The target is the Arabidopsis thaliana protein NPY3, of the NPH3 family: DWWVEDLAELSIDLFKRVVSTIRRKGGVLPEVIGEALEVYAAKRIPGFMIQNDDNDDEEDVMEQRSLLETLVSMLPSEKQSVSCGFLIKLLKSSVSFECGEEERKELSRRIGEKLEEANVGDLLIRAPEGGETVYDIDIVETLIDEFVTQTEKRDELDCSDDINDSSKANVAKLIDGYLAEISRIETNLSTTKFITIAEKVSTFPRQSHDGVYRAIDMFLKQHPGITKSEKKSSSKLMDCRKLSPEACAHAVQNERLPLRVVVQILFFEQVR

The starting binder is a 120-residue nanobody: AVQLQASGGGFVQPGGSLRLSCAASGFEFDNYDMNWFRQAPGKEREFVSSISSSGYSTYYADSVKGRFTISRDNSKNTVYLQMNSLRAEDTATYYCAAQWGYEPSEYQYWGQGTQVTVSS

The two are predicted to dock like this:
């Protein structure tokens, strides 16, 4: 809508007052409010649209934090009002500008509602300085937990089974890809963290377990120092019966896998 | 059946641009890294570029860095190579290949290639 760009010229205080008045009177769809917020953020938050992690900090970091916290407080509650991509950009900015816990919690909850819309790259959120890893893995865990919590509520209502299965399948594919990518990048990723994340989506429907296998293989390759017990625990994440013929062919030649897993795959391949 | 259909090649003047596409079918595209290779007549096939299965990580041969950009669209099962500032030495048949892991020899499926000719 054309007036949305005009609102982006206002100070944050005036913007908030105008948007609040519009919402109070009604007659404007939540999606239009979401658009107004997105246009405002794109104009006023440095690097927002480019997804630049450059923190060329000025004394106005506190001003940007306040602006961001205000925008988060203004988000319409309706799921369709804002995109997952916009929410993730807000979350990335909230980390960069050190927004309060309440704002990050709300963003995480909202992202969890729409997690199936995310890409692997969206989940690669820079960790705070001094962390063990380049990317923040705990924040992704939180997003998955929010998704799981919300899908469990919908399952209890017994009225969205097909939609929930489609969303779960998309999230499973997303998280399998994320685990493969983060395993490639992070030399300090612990076996416990890898398994914890994978288990959150282990029961979700999948066309095959090829993605799970690939994530496990990437992890094993990049972490050659892990113990035999850790290898065994990681390998249990996949169901060998659900591997495609192509994945089975790869796996039976894979020296990184425990021998018992290879034997199991050979057995199941014969009975197909 | 696995298919990798490369297209977008052609004749172009030095300094020009081309965009190659490689459409995939018959396998779970999202589980594969995608690669571009090229081969000029009488020369060995050489690596050009690769992109991870998620699209996040990209790699380029030194000879094409800054001029070529690889991308992928997993919803369309397609990988792309945007080639800018083309030079005569870029003349080759360009092949796309699917790769299971990040080791070059693992589970490669190959396309038929598309010809790129750079000449004044």

Numbering runs sequentially along each chain, not by an antibody scheme. The site is mostly helical and rich in charge. The binder's CDR1 loop lies near target K173, D210 and R214, CDR2 near target L124 and E181, and CDR3 along target R214, K221 and H250. All structures and outcomes here are computed, reflecting predicted interface quality with no experiment behind them.

Where does the mutant with E to Q at position 28 land relative to the running best, our starting design?

Result: Above it in the prediction, so Q28 is kept. In CDR1, E28 hydrogen-bonds to target S208 but sits near the negative target D210. Neutral Q28 only grazes both. Relief of repulsion may contribute, though the contacts do not establish it.

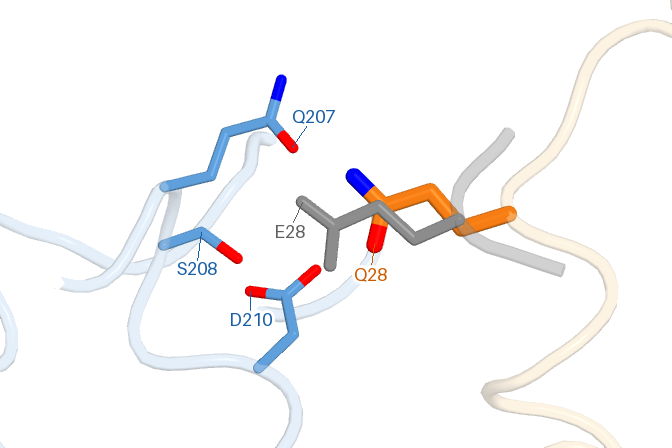
E to Q at position 28, with the old side chain gray, the new one orange, and target Q207, S208 and D210 blue. Here and below, any dashes link polar atoms that lie close in one sampled model; the text follows the consensus of the predictions, so the two can differ.

After Y to E at position 102, does the binder hold the target more or less avidly?

Result: Less avidly, the model suggests, so Y102 stays. This CDR3 ring rests against target R214, M218 and K221 and hydrogen-bonds to R214. Glutamate instead forms salt bridges with target R184 and K221. Pairing charges apparently cannot make up for a ring covering methionine and the hydrocarbon stems of basic residues.

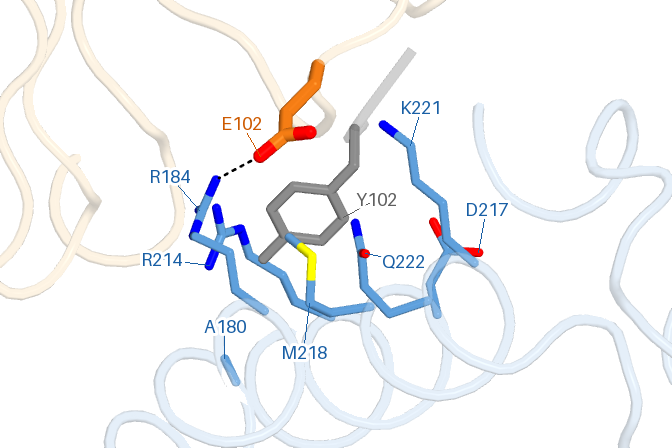
Y to E at position 102, among target R184, R214, M218 and K221.

Is the mutant with Q to T at position 28 a stronger binder than the running best?

Result: Yes, it is predicted to be far stronger, and T28 is carried forward. Threonine gives up even the glancing contacts with target S208 and D210. Elsewhere, binder D30 settles against target K173, while binder S57 leans on target R184 and binder Y59 hydrogen-bonds to it. The benefit may be indirect, since position 28's own contacts do not explain it.

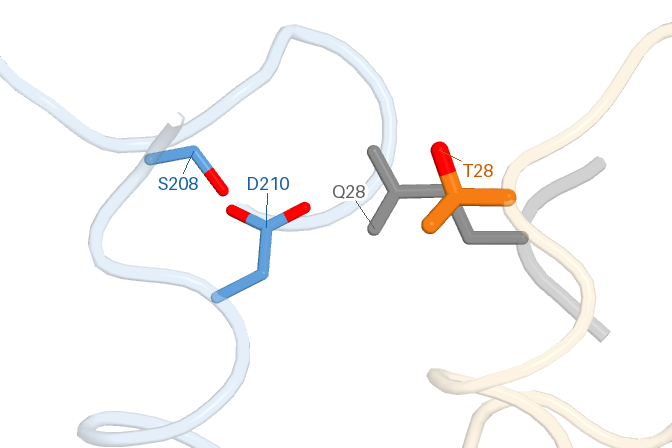
Q to T at position 28, with target S208 and D210.

Can you tell me whether S to L at position 57, with E to Q at position 106, makes binding less or more avid?

Result: Far less avid, by prediction, and neither change is kept. In CDR2, S57 hydrogen-bonds to target E181, whereas leucine, lacking a hydroxyl, only lies against target R184 and I185. In CDR3, Q106 loses the hydrogen bond to target H250. The bond from binder Y59 to target R184 also goes. Lost polar contacts are a plausible cause, but we cannot divide the blame.

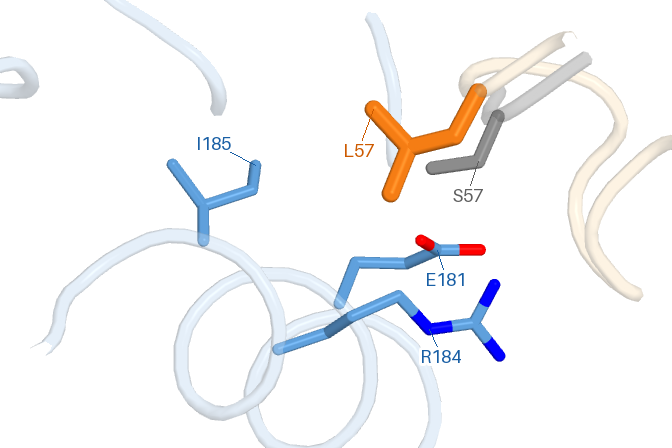
S to L at position 57, beside target E181, R184 and I185.

Where does T to E at position 28, with W to F at position 100, land relative to the running best?

Result: Above it, as computed, and both changes go forward. The restored E28 hydrogen-bonds to target Q207 and S208 despite the nearby target D210, so repulsion alone cannot account for this position. In CDR3, F100 keeps tryptophan's contacts with target D210, Y213, R214, A247 and H250, losing only E246, which also loses its hydrogen bond to binder Y32. The smaller ring seems sufficient, though either change could supply the gain.

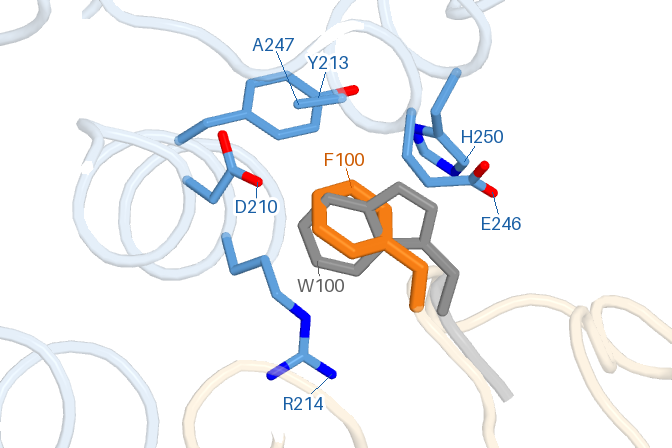
W to F at position 100, among target Y213, R214, E246, A247 and H250.

After F to W at position 100 and P to D at position 104, is binding more or less avid?

Result: Far less avid in the model, so the running best stands. W100 touches the same target residues as F100, and position 104 makes no lasting contact either way. Binder E28 lets go of target Q207 and S208, but the contacts hardly explain so large a drop. Proline restricts the backbone, so its removal may loosen CDR3, although this mutant does not isolate that effect.

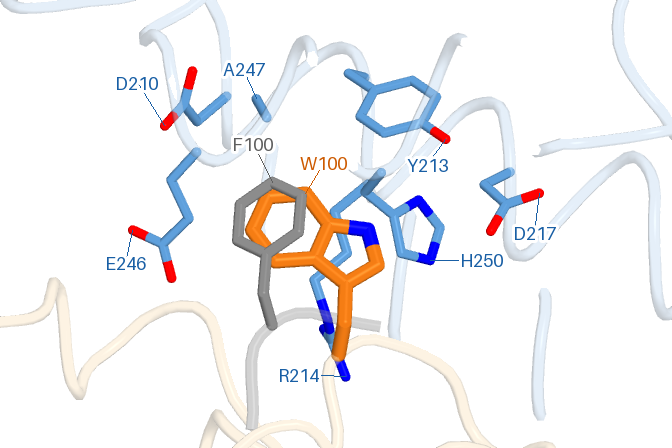
F to W at position 100, with target D210, Y213, R214 and H250.

Do E to D at position 28, Y to W at position 56 and Q to R at position 108 make a stronger binder?

Result: No, predicted binding is about equivalent, and none is kept. The shorter D28 loses target Q207 and S208. In CDR2, either ring at 56 lies against target G121, L124 and E181, but tryptophan trades a hydrogen bond to target Y135 for packing against it. Position 108, in CDR3, only brushes target E246 before and after.

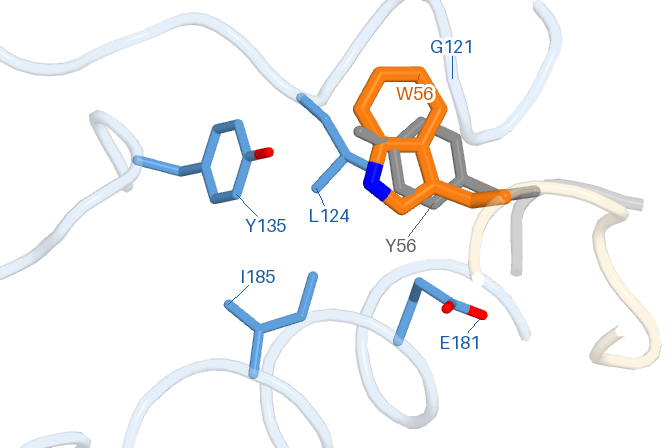
Y to W at position 56, with target G121, L124, Y135 and E181.

Would you say that E to D at position 28, with N to A at position 35, makes binding less or more avid?

Result: Less avid, the calculation says, and both are dropped. D28 again loses target Q207 and S208, and now just skims target K173. Position 35, in CDR1, has no stable target contact as either residue. Binder F100 and Y102 both lose backbone-mediated hydrogen bonds to target R214, while F100 gains one to target H250, hinting at a less favorable seating of CDR3.

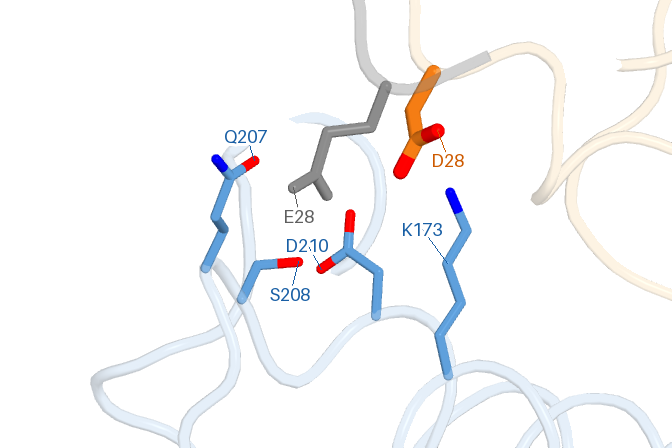
E to D at position 28, with target K173, Q207, S208 and D210.

Where do N to G at position 35, S to T at position 54 and Y to W at position 56 leave us relative to the running best?

Result: On par in the prediction, so nothing is adopted. In CDR2, T54 retains serine's hydrogen bond to target E181 and contact with target V120, and adds target G177. Preserving the hydroxyl probably makes this tolerable. W56 loses the bond to target Y135, and position 35 stays clear of the target.

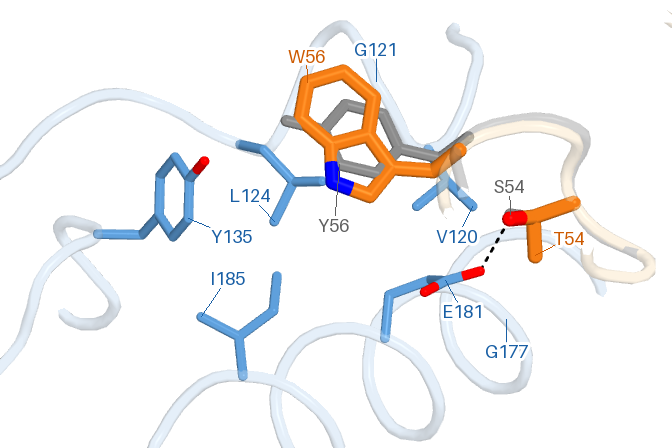
Y to W at position 56 and S to T at position 54, with target V120, Y135, G177 and E181.

After E to D at position 28, D to E at position 30 and Y to W at position 56, is binding more or less avid?

Result: Apparently neither; modelled binding looks unchanged, and the running best remains. In CDR1, either acid at 30 forms a salt bridge with target K173, suggesting that charge matters more there than length. D28 falls out of contact, and W56 packs against target Y135 in place of the hydrogen bond.

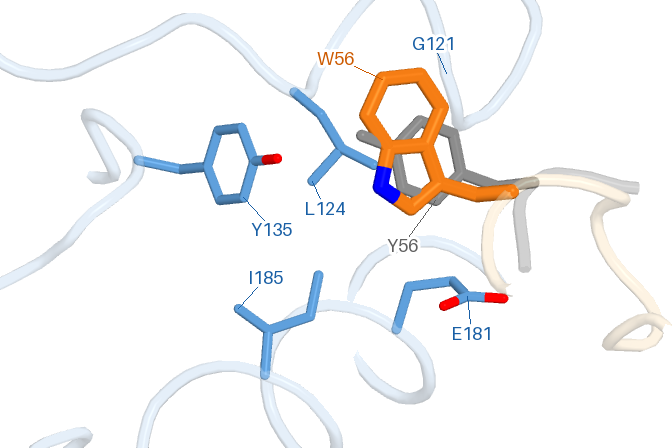
Y to W at position 56, beside target L124, Y135 and E181.

Is the mutant with N to G at position 35, Y to W at position 56 and Q to R at position 108 a stronger binder?

Result: Yes, slightly stronger by prediction, and all three are carried forward. W56 lies against target G121, L124, Y135 and E181, without tyrosine's hydrogen bond. Position 35 still makes no lasting contact, position 108 still only grazes target E246, and binder E28 leaves target Q207, S208 and D210. Each change has already appeared in a mutant that made no difference, and the contacts do not explain this combination's small edge.

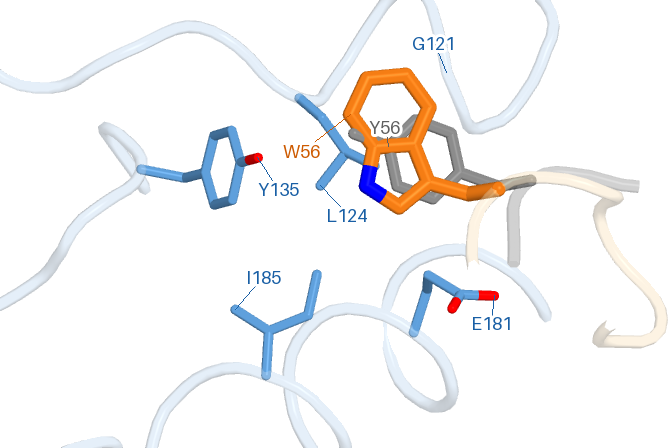
Y to W at position 56, among target G121, L124, Y135 and E181.

Can you tell me whether W to Y at position 56, Y to W at position 59 and R to Q at position 108 make binding less or more avid?

Result: About equally avid, as computed, so none is kept. Y56 recovers its hydrogen bond to target Y135, while W59, also in CDR2, exchanges a hydrogen bond to target R184 for packing against it. Q108 loses a faint contact with target E246. Binder E28 regains hydrogen bonds as binder D33 and E103 each lose a salt bridge, so the trades may cancel.

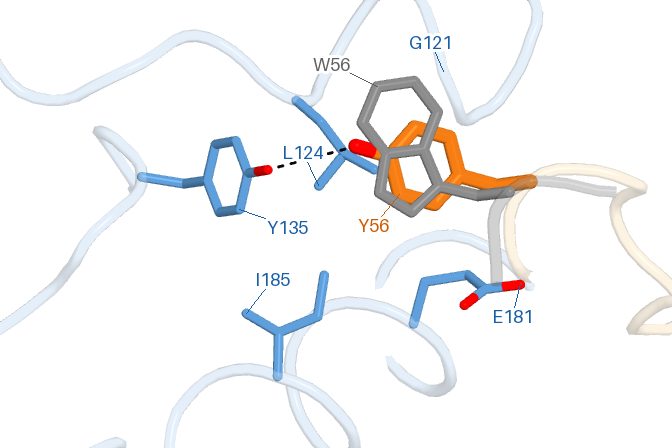
W to Y at position 56, with target G121, L124, Y135 and E181.

Where does the mutant with G to R at position 26, E to D at position 28 and R to Q at position 108 land?

Result: On par with the running best in the model, and it is set aside. Position 26, in CDR1, engages the target as neither residue. Binder E28 now forms a salt bridge with target K173, which D28 preserves. Q108 turns a light touch on target E246 into a hydrogen bond, with no evident net benefit.

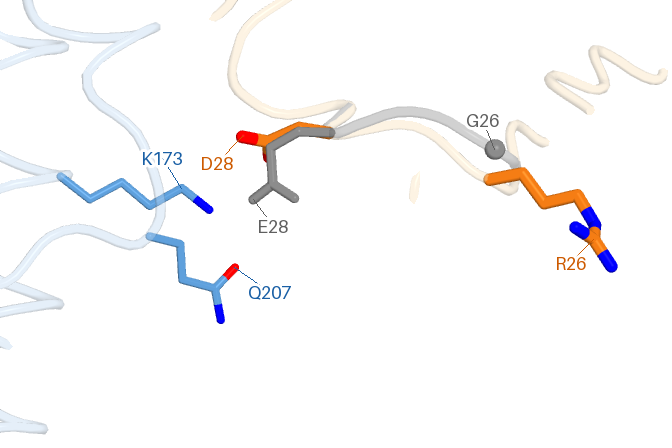
E to D at position 28 and G to R at position 26, with target K173 and Q207.

After S to M at position 53, W to Y at position 56 and R to Q at position 108, is binding more or less avid?

Result: Far less avid, the prediction says, and the changes are discarded. In CDR2, S53 hydrogen-bonds to target R214, whereas the bulkier methionine presses against target G177 and R214 without that bond. Y56 bonds to target Y135 and shifts from target E181 to I185, Q108 merely brushes target H250, and binder Y59 loses its bond to target R184. The changes at 56 and 108 were tolerated together earlier, so M53 is the likeliest cause, though it is not tested alone.

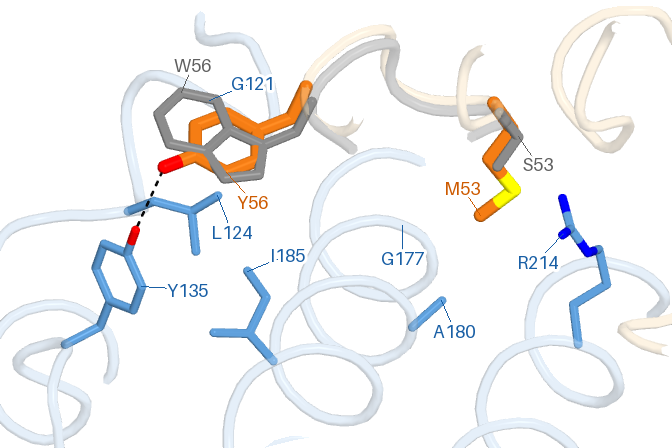
W to Y at position 56 and S to M at position 53, with target Y135, G177, I185 and R214.

The best design overall carries G35, W56, F100 and R108, and is predicted to bind far better than the start: AVQLQASGGGFVQPGGSLRLSCAASGFEFDNYDMGWFRQAPGKEREFVSSISSSGWSTYYADSVKGRFTISRDNSKNTVYLQMNSLRAEDTATYYCAAQFGYEPSEYRYWGQGTQVTVSS

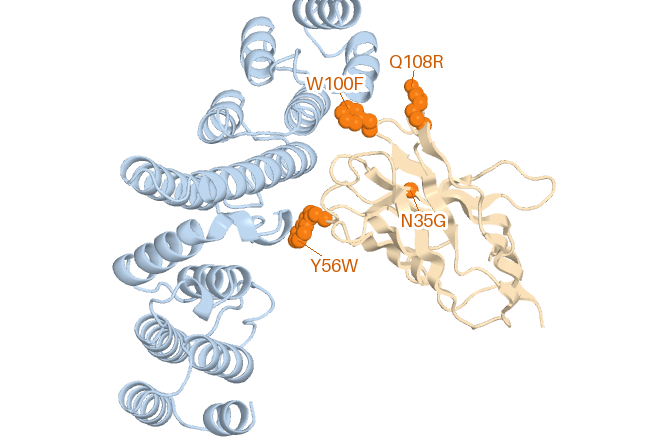
The whole final complex, with the target pale blue, the binder pale orange and the side chains that differ from the start as orange spheres.

What, then, does this target want from a binder? The predictions favor aromatic rings at three binder positions: F100 against target Y213, R214 and H250, Y102 across target M218 and K221, and W or Y at 56 beside target L124 and Y135. They favor small hydroxyl side chains in CDR2, where binder S52, S54 and S57 bond to target E181 and binder S53 to target R214, with threonine tolerated at 54.

Around these, the favored design pairs acids with the target's bases: binder D30 with target K173, binder D33 with target R184 and R214, and binder E103 with target K221 and R256. Binder Y59 and E106 add hydrogen bonds to target R184 and H250, respectively. Position 28 can matter greatly, but its partners shift and it follows no simple rule.

The predictions argue against glutamate in place of the ring at 102. Less certainly, because these changes came with others, they also disfavor bulky nonpolar residues at 53 or 57 and the loss of binder P104 or E106.